# Tuning a minibinder against a Dorea DUF4351 domain-containing protein

The target was a DUF4351 domain-containing protein from unclassified Dorea.

Target sequence: MKDSQKKSTVLEGYTYFVEKVRENQRQEMNLEEAVDSAIKDCIDNHVLEDFFKNRRDEVKKMTHLDYTWEKRERLIRMEEYADGKAEGMREGEAAGMLKGKAAGIREGEAVGKLKGKIDSLMEILQELGDVPEALQTRIKSEKDLQVLTSWLKAVARADSVEEFQAKAGLL

Starting binder: SSAIDEVVREFGLSPRERALLREIVEEQSPVLGGRSLAAAFASEVLKEGKEKSPDRSPLEILLEFRRFPRRQR

Predicted complex (target, then binder):
């Protein structure tokens, strides 16, 4: 009777690795030690074995360099980020903020969301073809996130700038 | 070239797929300690997805990857 094993998919192995890193950190390893121990555990248990063996030196080197520039507070936030990912994370870094900045941060977040959607929409449209200047101005001036979201849905189904305009009601 | 740009070229990703890949790498970089490792995982996910289901687009594969690392109890 064999007791193994089906190889994990890449996604299953990724999840196992991240959970192992966190478990190791809860046992008071620093991030570098936690990652290194998790990689060894993955190899020993045949989780992403080829991926980690083929990249062992690169992964260890990257975690050494990146970790020495990271702060302890980011490790705590990474745990909360993983937990809060389903609900929208943007408020995770509010911990430790001064109360006097809350209103400015909320406005900055709204502006950032608008810019992000506009930039994504423009990037996709420019790949479809020439974007008339009037259309660029209309898109860049839009301040309603719901409208921009509907336009992103329209552009996902469009094969040309003209088809996007028809679907978005911007003819 | 960035690691994201290399994945885009290797798999011929559309602009929509590129934007999604960028979001995934940004979300995962703090957990993995770097953008290069996050991009390497995304590349491996794309390779496996194409091999197992050639009819799936990179968009579908990346959306699955974005959703998959759910918290277990």
């Amino acid at each position: 009777m064999k007791d193994s094993q089906k190889k994990s998919t890449v996604l299953e192995g990724y999840t196992y690795f991240v959970e192992k890193v966190r478990e190791n950190q809860r046992q008071e390893m620093n991030l570098e030690e936690a990652v290194d121990s998790a990689i060894k555990d993955c190899i020993d248990n045949h989780v992403l074995e080829d991926f980690f063996k083929n990249r062992r030196d690169e992964v260890k080197k990257m975690t050494h360099l990146d970790y020495t520039w990271e702060k302890r507070e980011r490790l705590i936030r990474m745990e909360e980020y993983a937990d809060g990912k389903a609900e929208g994370m943007r408020e995770g870094e509010a911990a430790g903020m001064l109360k006097g900045k809350a209103a400015g941060i909320r406005e900055g977040e709204a502006v950032g969301k608008l810019k992000g959607k506009i930039d994504s929409l423009m990037e996709i449209l420019q790949e479809l073809g020439d974007v008339p200047e009037a259309l660029q101005t209309r898109i860049k001036s839009e301040k309603d996130l719901q409208v921009l979201t509907s336009w992103l849905k329209a552009v996902a189904r469009a094969d040309s700038v003209e088809e996007f305009q028809a679907k978005a009601g911007l003819l | 070239s960035s690691a994201i740009d290399e994945v885009v070229r290797e798999f011929g990703l559309s602009p929509r797929e590129r934007a999604l890949l960028r979001e995934i790498v940004e979300e995962q970089s703090p957990v993995l300690g770097g953008r290069s490792l996050a991009a390497a995982f995304a590349s491996e996910v794309l390779k496996e997805g194409k091999e197992k289901s050639p009819d799936r687009s990179p968009l579908e594969i990346l959306l699955e990857f974005r959703r998959f690392p759910r918290r277990q109890r």

Nothing here was measured: all structures and outcomes were computed predictions.

## p.Gln28Tyr and p.Phe41Arg

Binder Gln28 lay against target Tyr14, and Phe41 sat among target Tyr14, Phe17, Leu48, Phe51 and Phe52. This candidate probably bound far less strongly than its parent, the starting design. It could not be placed reliably, perhaps because arginine brought a charge into a greasy patch.

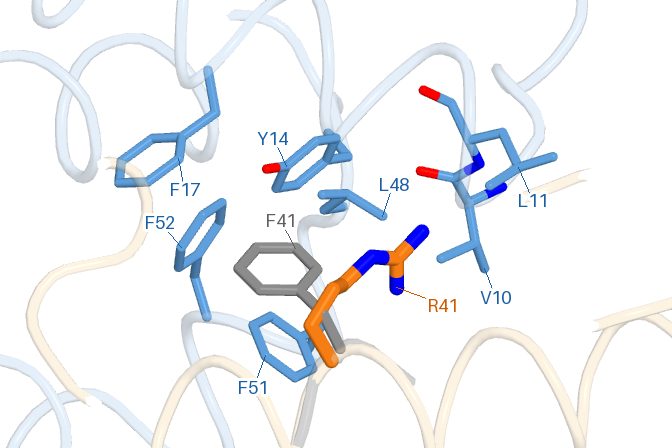
The p.Phe41Arg replacement, overlaid on the parent's pose near target Tyr14, Phe17 and Phe51, with the old side chain gray, the new one orange and target residues blue. Only one of the repeated predictions is pictured each time, with dashes for its possible hydrogen bonds; the text counts only contacts that most of the models share.

## p.Phe41Leu and p.Phe65Lys

Phe41 occupied that same patch, while Phe65 rested on target Leu11 and Tyr14. In silico, the pair lowered affinity. The pose was uncertain, and losing either aromatic ring could have been responsible.

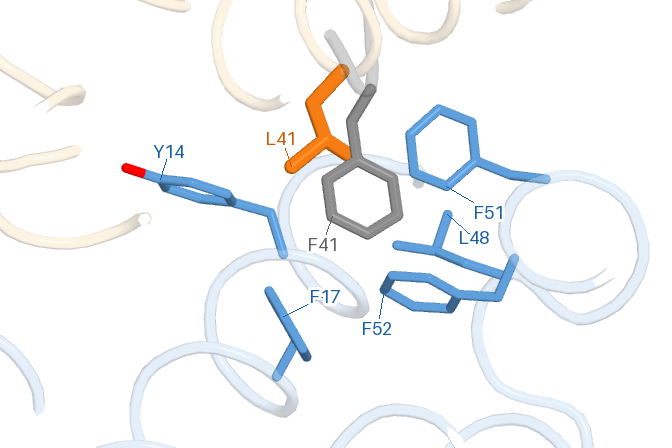
The p.Phe41Leu replacement beside target Tyr14, Phe17, Leu48, Phe51 and Phe52.

## p.Ser36Ala and p.Phe68His

Ser36 touched target Met62, and Phe68 touched target Leu11 and Glu12. The verdict was a probable improvement, and this candidate became the parent. Ala36 kept its contact, while His68 stayed against target Leu11 and hydrogen-bonded to its backbone and to target Thr15. A ring with polar atoms plausibly suited this spot, although the replacements were not tested separately.

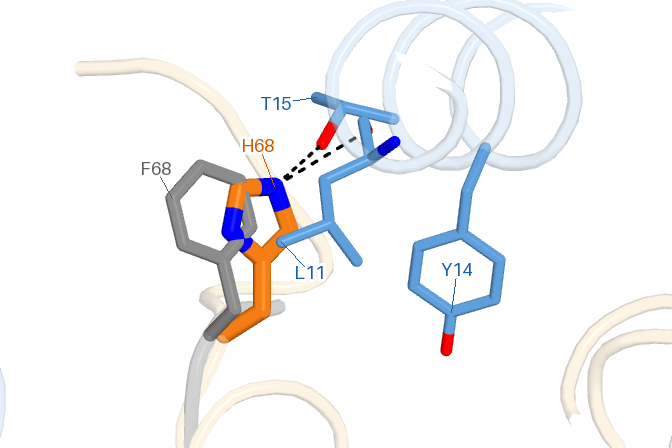
The p.Phe68His replacement near target Leu11, Tyr14 and Thr15, with the old binder overlaid on the new pose.

## p.Val31Ala and p.Phe65Gln

Val31 leaned on target Val18, and Phe65 on target Leu11 and Tyr14. With both replaced, predicted affinity fell sharply. No trustworthy pose emerged, possibly because both changes removed hydrophobic surface.

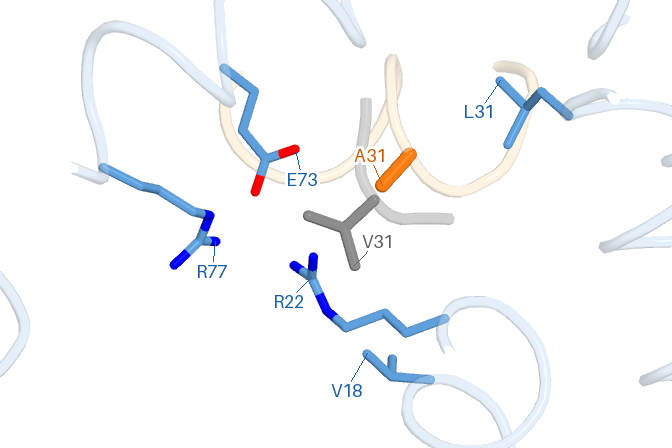
The p.Val31Ala replacement, overlaid on the parent's pose near target Val18, Arg22 and Leu31.

## p.Arg35Met and p.Phe65Glu

Arg35 only grazed target Asp66, whereas Phe65 covered target Leu11 and Tyr14. Modelled recognition was much poorer than in the parent. The pose was again unresolved, and an acid in place of the ring seemed the likelier culprit.

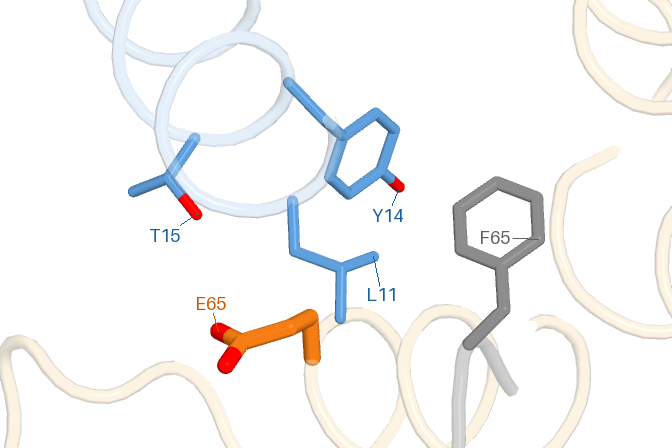
The p.Phe65Glu replacement, overlaid on the parent's pose near target Leu11, Tyr14 and Thr15.

## p.Pro69Ile and p.Arg73Gln

Pro69 made a backbone hydrogen bond to target Thr15, and Arg73 had no stable partner. This set far outperformed the parent in the prediction and was carried forward.

Ile69 settled against target Tyr14, while Gln73 remained free. The pose shifted: binder Arg16 left target Leu128 and formed a salt bridge with target Asp159, binder Leu63 met target Glu123, and binder Glu23 moved away from the like-charged target Glu127. Isoleucine may have helped through both hydrophobic packing and a more regular helix.

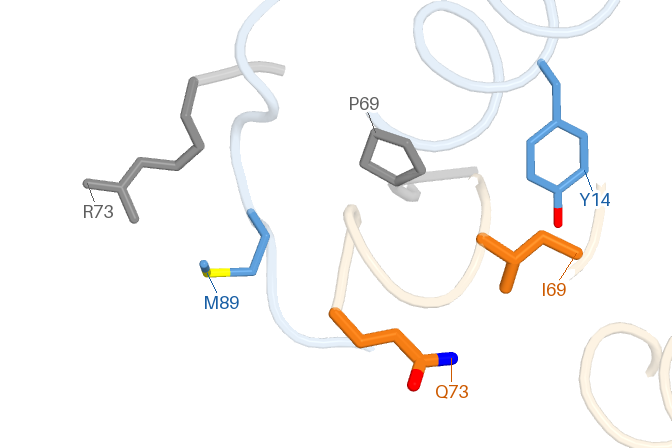
The p.Pro69Ile and p.Arg73Gln replacements with target Tyr14 and Met89, the old binder overlaid on the new pose.

## p.Val31Ala and p.Ala36Gly

Val31 contacted target Val18, and Ala36 by now had no consistent contact. This candidate probably bound about as strongly as the parent, which was kept. Both smaller residues merely brushed the target, and binder Leu32 lost target Tyr14. That tolerance suggested p.Phe65Gln had driven the earlier loss with p.Val31Ala, though the parent had since changed.

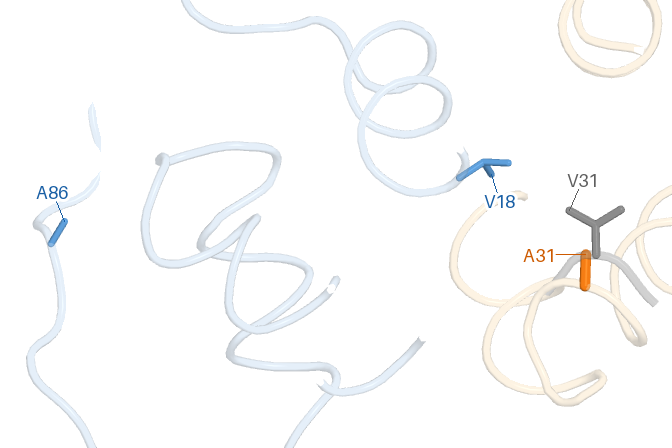
The p.Val31Ala replacement with target Val18 and Ala86.

## p.Leu37Ala and p.Phe41Met

Leu37 lay on target Phe17 and Phe51, next to Phe41 in the aromatic patch. In silico, these replacements greatly lowered affinity. Ala37 hardly reached the target, and Met41 retained only target Leu48 and Phe51. As the pose moved, binder Val31 and Leu32 also lost contacts, suggesting that the patch needed more bulk.

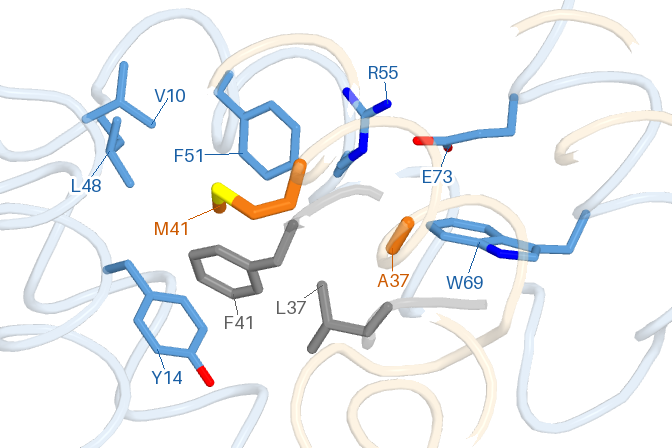
The p.Leu37Ala and p.Phe41Met replacements near target Tyr14, Leu48, Phe51 and Arg55.

## p.Glu44Ile and p.Leu63Ile

Glu44 touched target Val10 and Phe51, and Leu63 touched target Ser120, Glu123 and Ile124. The result was a probable wash, so the parent stayed. Ile44 kept the same partners, and Ile63 lost only target Glu123. Position 44 apparently did not need its charge.

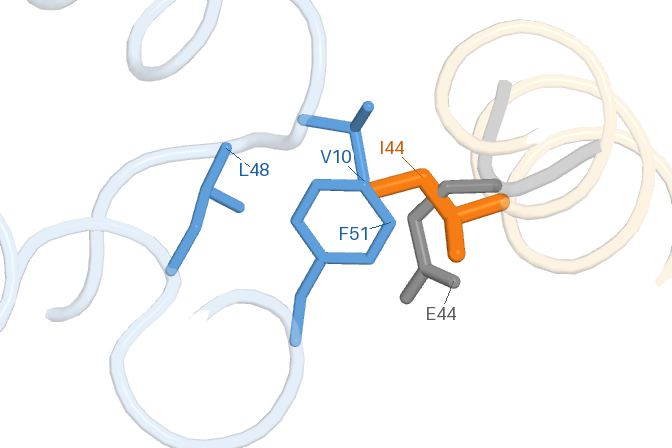
The p.Glu44Ile replacement near target Val10, Leu48 and Phe51.

## p.Gln28Leu and p.Phe65Leu

Gln28 hydrogen-bonded to target Tyr14, and Phe65 rested on that tyrosine and target Leu11. With leucine at both positions, predicted affinity fell. Leu28 touched the tyrosine without the bond, Leu65 only skimmed target Leu11, and the pose shifted. Hydrophobicity alone seemed insufficient here.

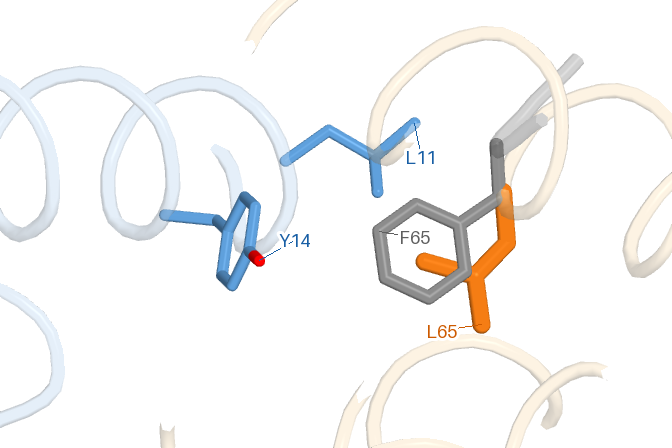
The p.Phe65Leu replacement beside target Leu11 and Tyr14.

## p.Ser14Phe and p.Glu48Gln

Binder Ser14 hydrogen-bonded to the backbone of target Ala156. Glu48 touched target Thr9 and Val10, bonding to the latter's backbone. Modelled recognition improved, and this candidate became the parent.

Phe14 gave up the hydrogen bond but covered target Ala156 and Arg157, while Gln48 kept its bond. Binder Pro15 gained target Arg157, and Arg16 regained target Leu128. Broader packing around the loop may have explained the gain, though neither replacement was isolated.

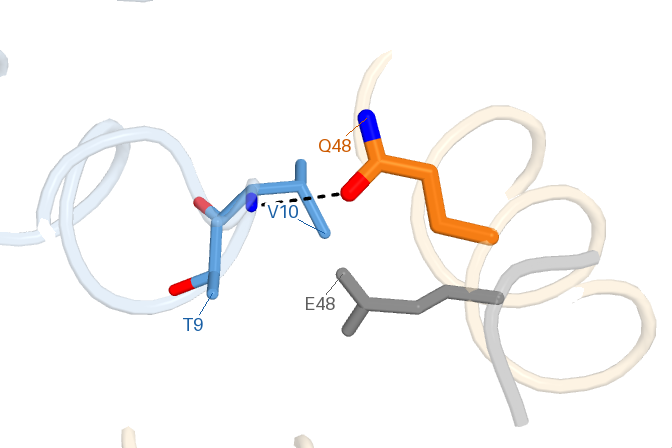
The p.Glu48Gln replacement beside target Thr9 and Val10.

## p.Ser1Asn and p.Arg66Glu

Ser1 had no lasting contact, while Arg66 formed salt bridges with target Glu123 and Glu127. This set badly underperformed the parent in the prediction. Neither new residue engaged the target, and the shifted pose also broke binder Asp55's bridge to target Lys113. Repulsion between Glu66 and the target's glutamates was the likely cause.

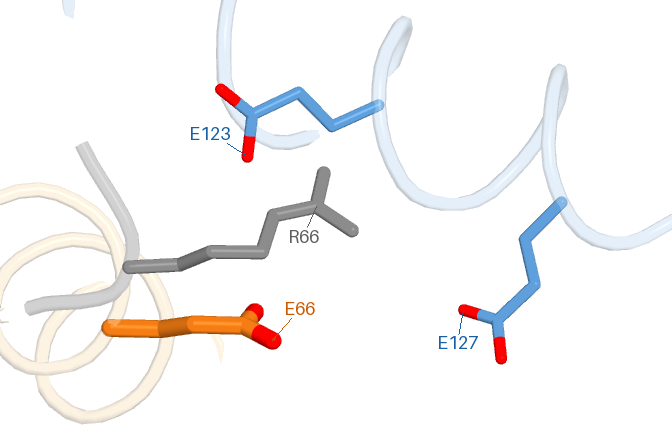
The p.Arg66Glu replacement with target Glu123 and Glu127.

## p.Leu32Val and p.Ala36Ser

Leu32 sat against target Tyr14 and Phe17, and Ala36 lacked a regular partner. This candidate probably bound about as strongly, and the parent was retained. Val32 kept both aromatics and Ser36 reached target Met62, although binder Ile69 lost target Tyr14 as the pose shifted. A shorter hydrophobe seemed adequate at 32.

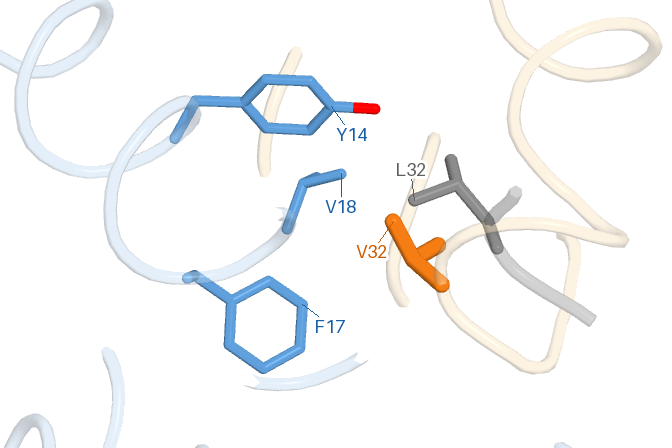
The p.Leu32Val replacement near target Tyr14, Phe17 and Val18.

## p.Leu32Ile and p.Ala40Leu

Leu32 contacted target Tyr14 and Phe17, and Ala40 contacted target Phe51. In silico, affinity was essentially unaltered, leaving the parent in place. Ile32 preserved its contacts, and Leu40 added target Arg55 and Met62. The contacts did not explain why that extra reach brought no benefit.

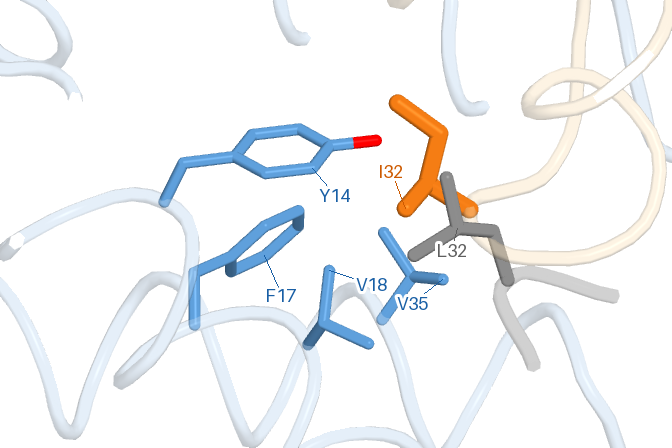
The p.Leu32Ile replacement near target Tyr14, Phe17, Val18 and Val35.

## p.Glu17Asp and p.Leu63Ile

Binder Glu17 lay against target Ala156, and Leu63 against target Ser120, Glu123 and Ile124. The outcome was a probable impairment. Asp17 scarcely reached the alanine, Ile63 again lost target Glu123, and binder Pro15 slipped off target Arg157. Since p.Leu63Ile had been tolerated earlier, the shorter acid was the stronger suspect.

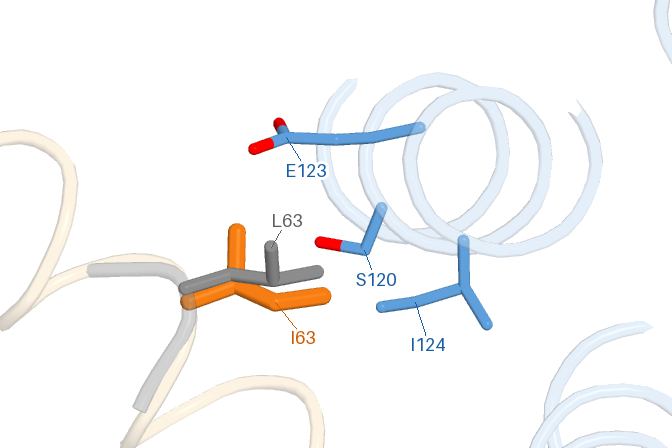
The p.Leu63Ile replacement near target Ser120, Glu123 and Ile124.

## p.Phe14Glu and p.Ile69Met

Binder Phe14 covered target Ala156 and Arg157, and Ile69 touched target Tyr14. With these replacements, predicted affinity dropped. Both new residues kept the same partners, but the pose moved and binder Val45 lost target Leu11. The flexible side chains may have fitted less snugly, though the contacts offered no clear explanation.

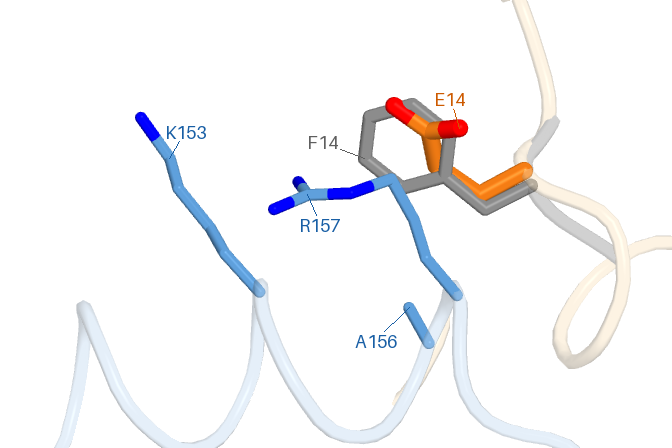
The p.Phe14Glu replacement near target Lys153, Ala156 and Arg157.

## p.Leu63Ala and p.Arg66Tyr

Leu63 rested on target Ser120, Glu123 and Ile124, while Arg66 paired with target Glu123 and Glu127. Modelled recognition was far poorer than in the parent. The binder adopted a different pose in which neither new residue held a contact, presumably because it had lost both packing and charge pairing along this target helix.

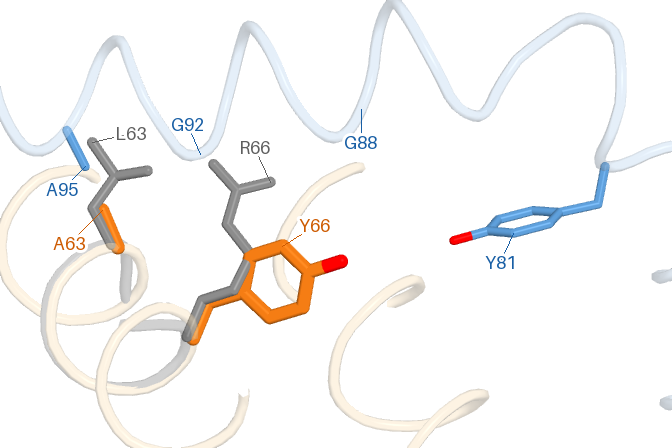
The p.Leu63Ala and p.Arg66Tyr replacements with target Tyr81, Gly88, Gly92 and Ala95, the old binder overlaid on the new pose.

## p.Val31Arg and p.Phe41Arg

Val31 touched target Val18, and Phe41 filled the aromatic patch. This set underperformed the parent in the prediction. In a different pose, Arg31 made a backbone hydrogen bond with target Arg55, while Arg41 touched target Tyr14 and Met62 and paired with target Asp66. These new bonds apparently could not make up for the lost hydrophobic packing.

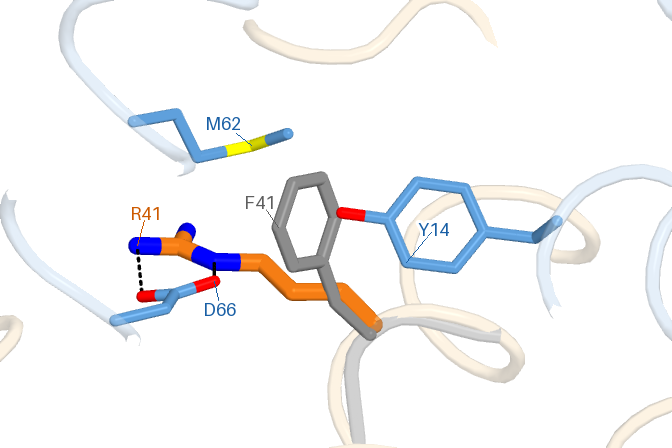
The p.Phe41Arg replacement near target Tyr14, Met62 and Asp66, with the old binder overlaid on the new pose.

## What the predictions favored

The best design carried p.Ser14Phe, p.Ser36Ala, p.Glu48Gln, p.Phe68His, p.Pro69Ile and p.Arg73Gln. It was predicted to bind far better than the start, with a confidently modelled interface.

Final binder: SSAIDEVVREFGLFPRERALLREIVEEQSPVLGGRALAAAFASEVLKQGKEKSPDRSPLEILLEFRRHIRRQQ

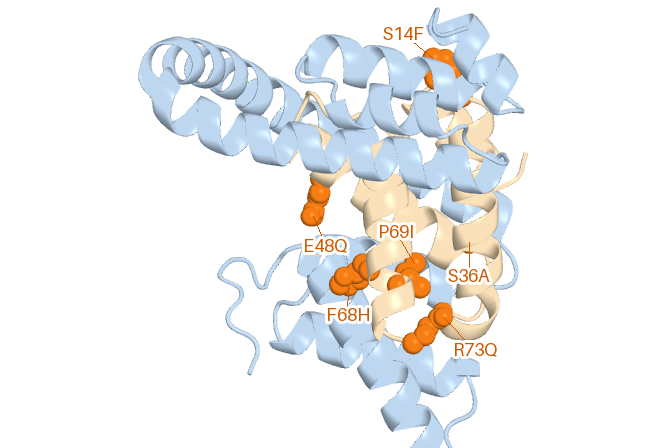
The final complex, with the target pale blue, the binder pale orange and side chains that differ from the start as orange spheres.

Although replacements always came in pairs, the predictions consistently favored phenylalanine at binder positions 41 and 65, against the hydrophobic surface around target Leu11, Tyr14, Phe17 and Phe51. Around those rings, they favored bulk at 37, an aliphatic residue at 32, isoleucine at 69, and hydrogen-bonding side chains at 28, 48 and 68.

Further along the target, they favored binder Arg66 facing target Glu123 and Glu127, and leucine or isoleucine at 63 against target Ile124. Binder Phe14, Arg16 and Glu17 suited the region from target Ala156 to Asp159.

Binder positions 36, 40 and 44 tolerated the changes tried, and 31 accepted alanine in one pairing. The changes to avoid, by these predictions, were smaller or polar residues at 41 and 65, alanine at 37 or 63, a shorter acid at 17, and loss of the positive charge at 66.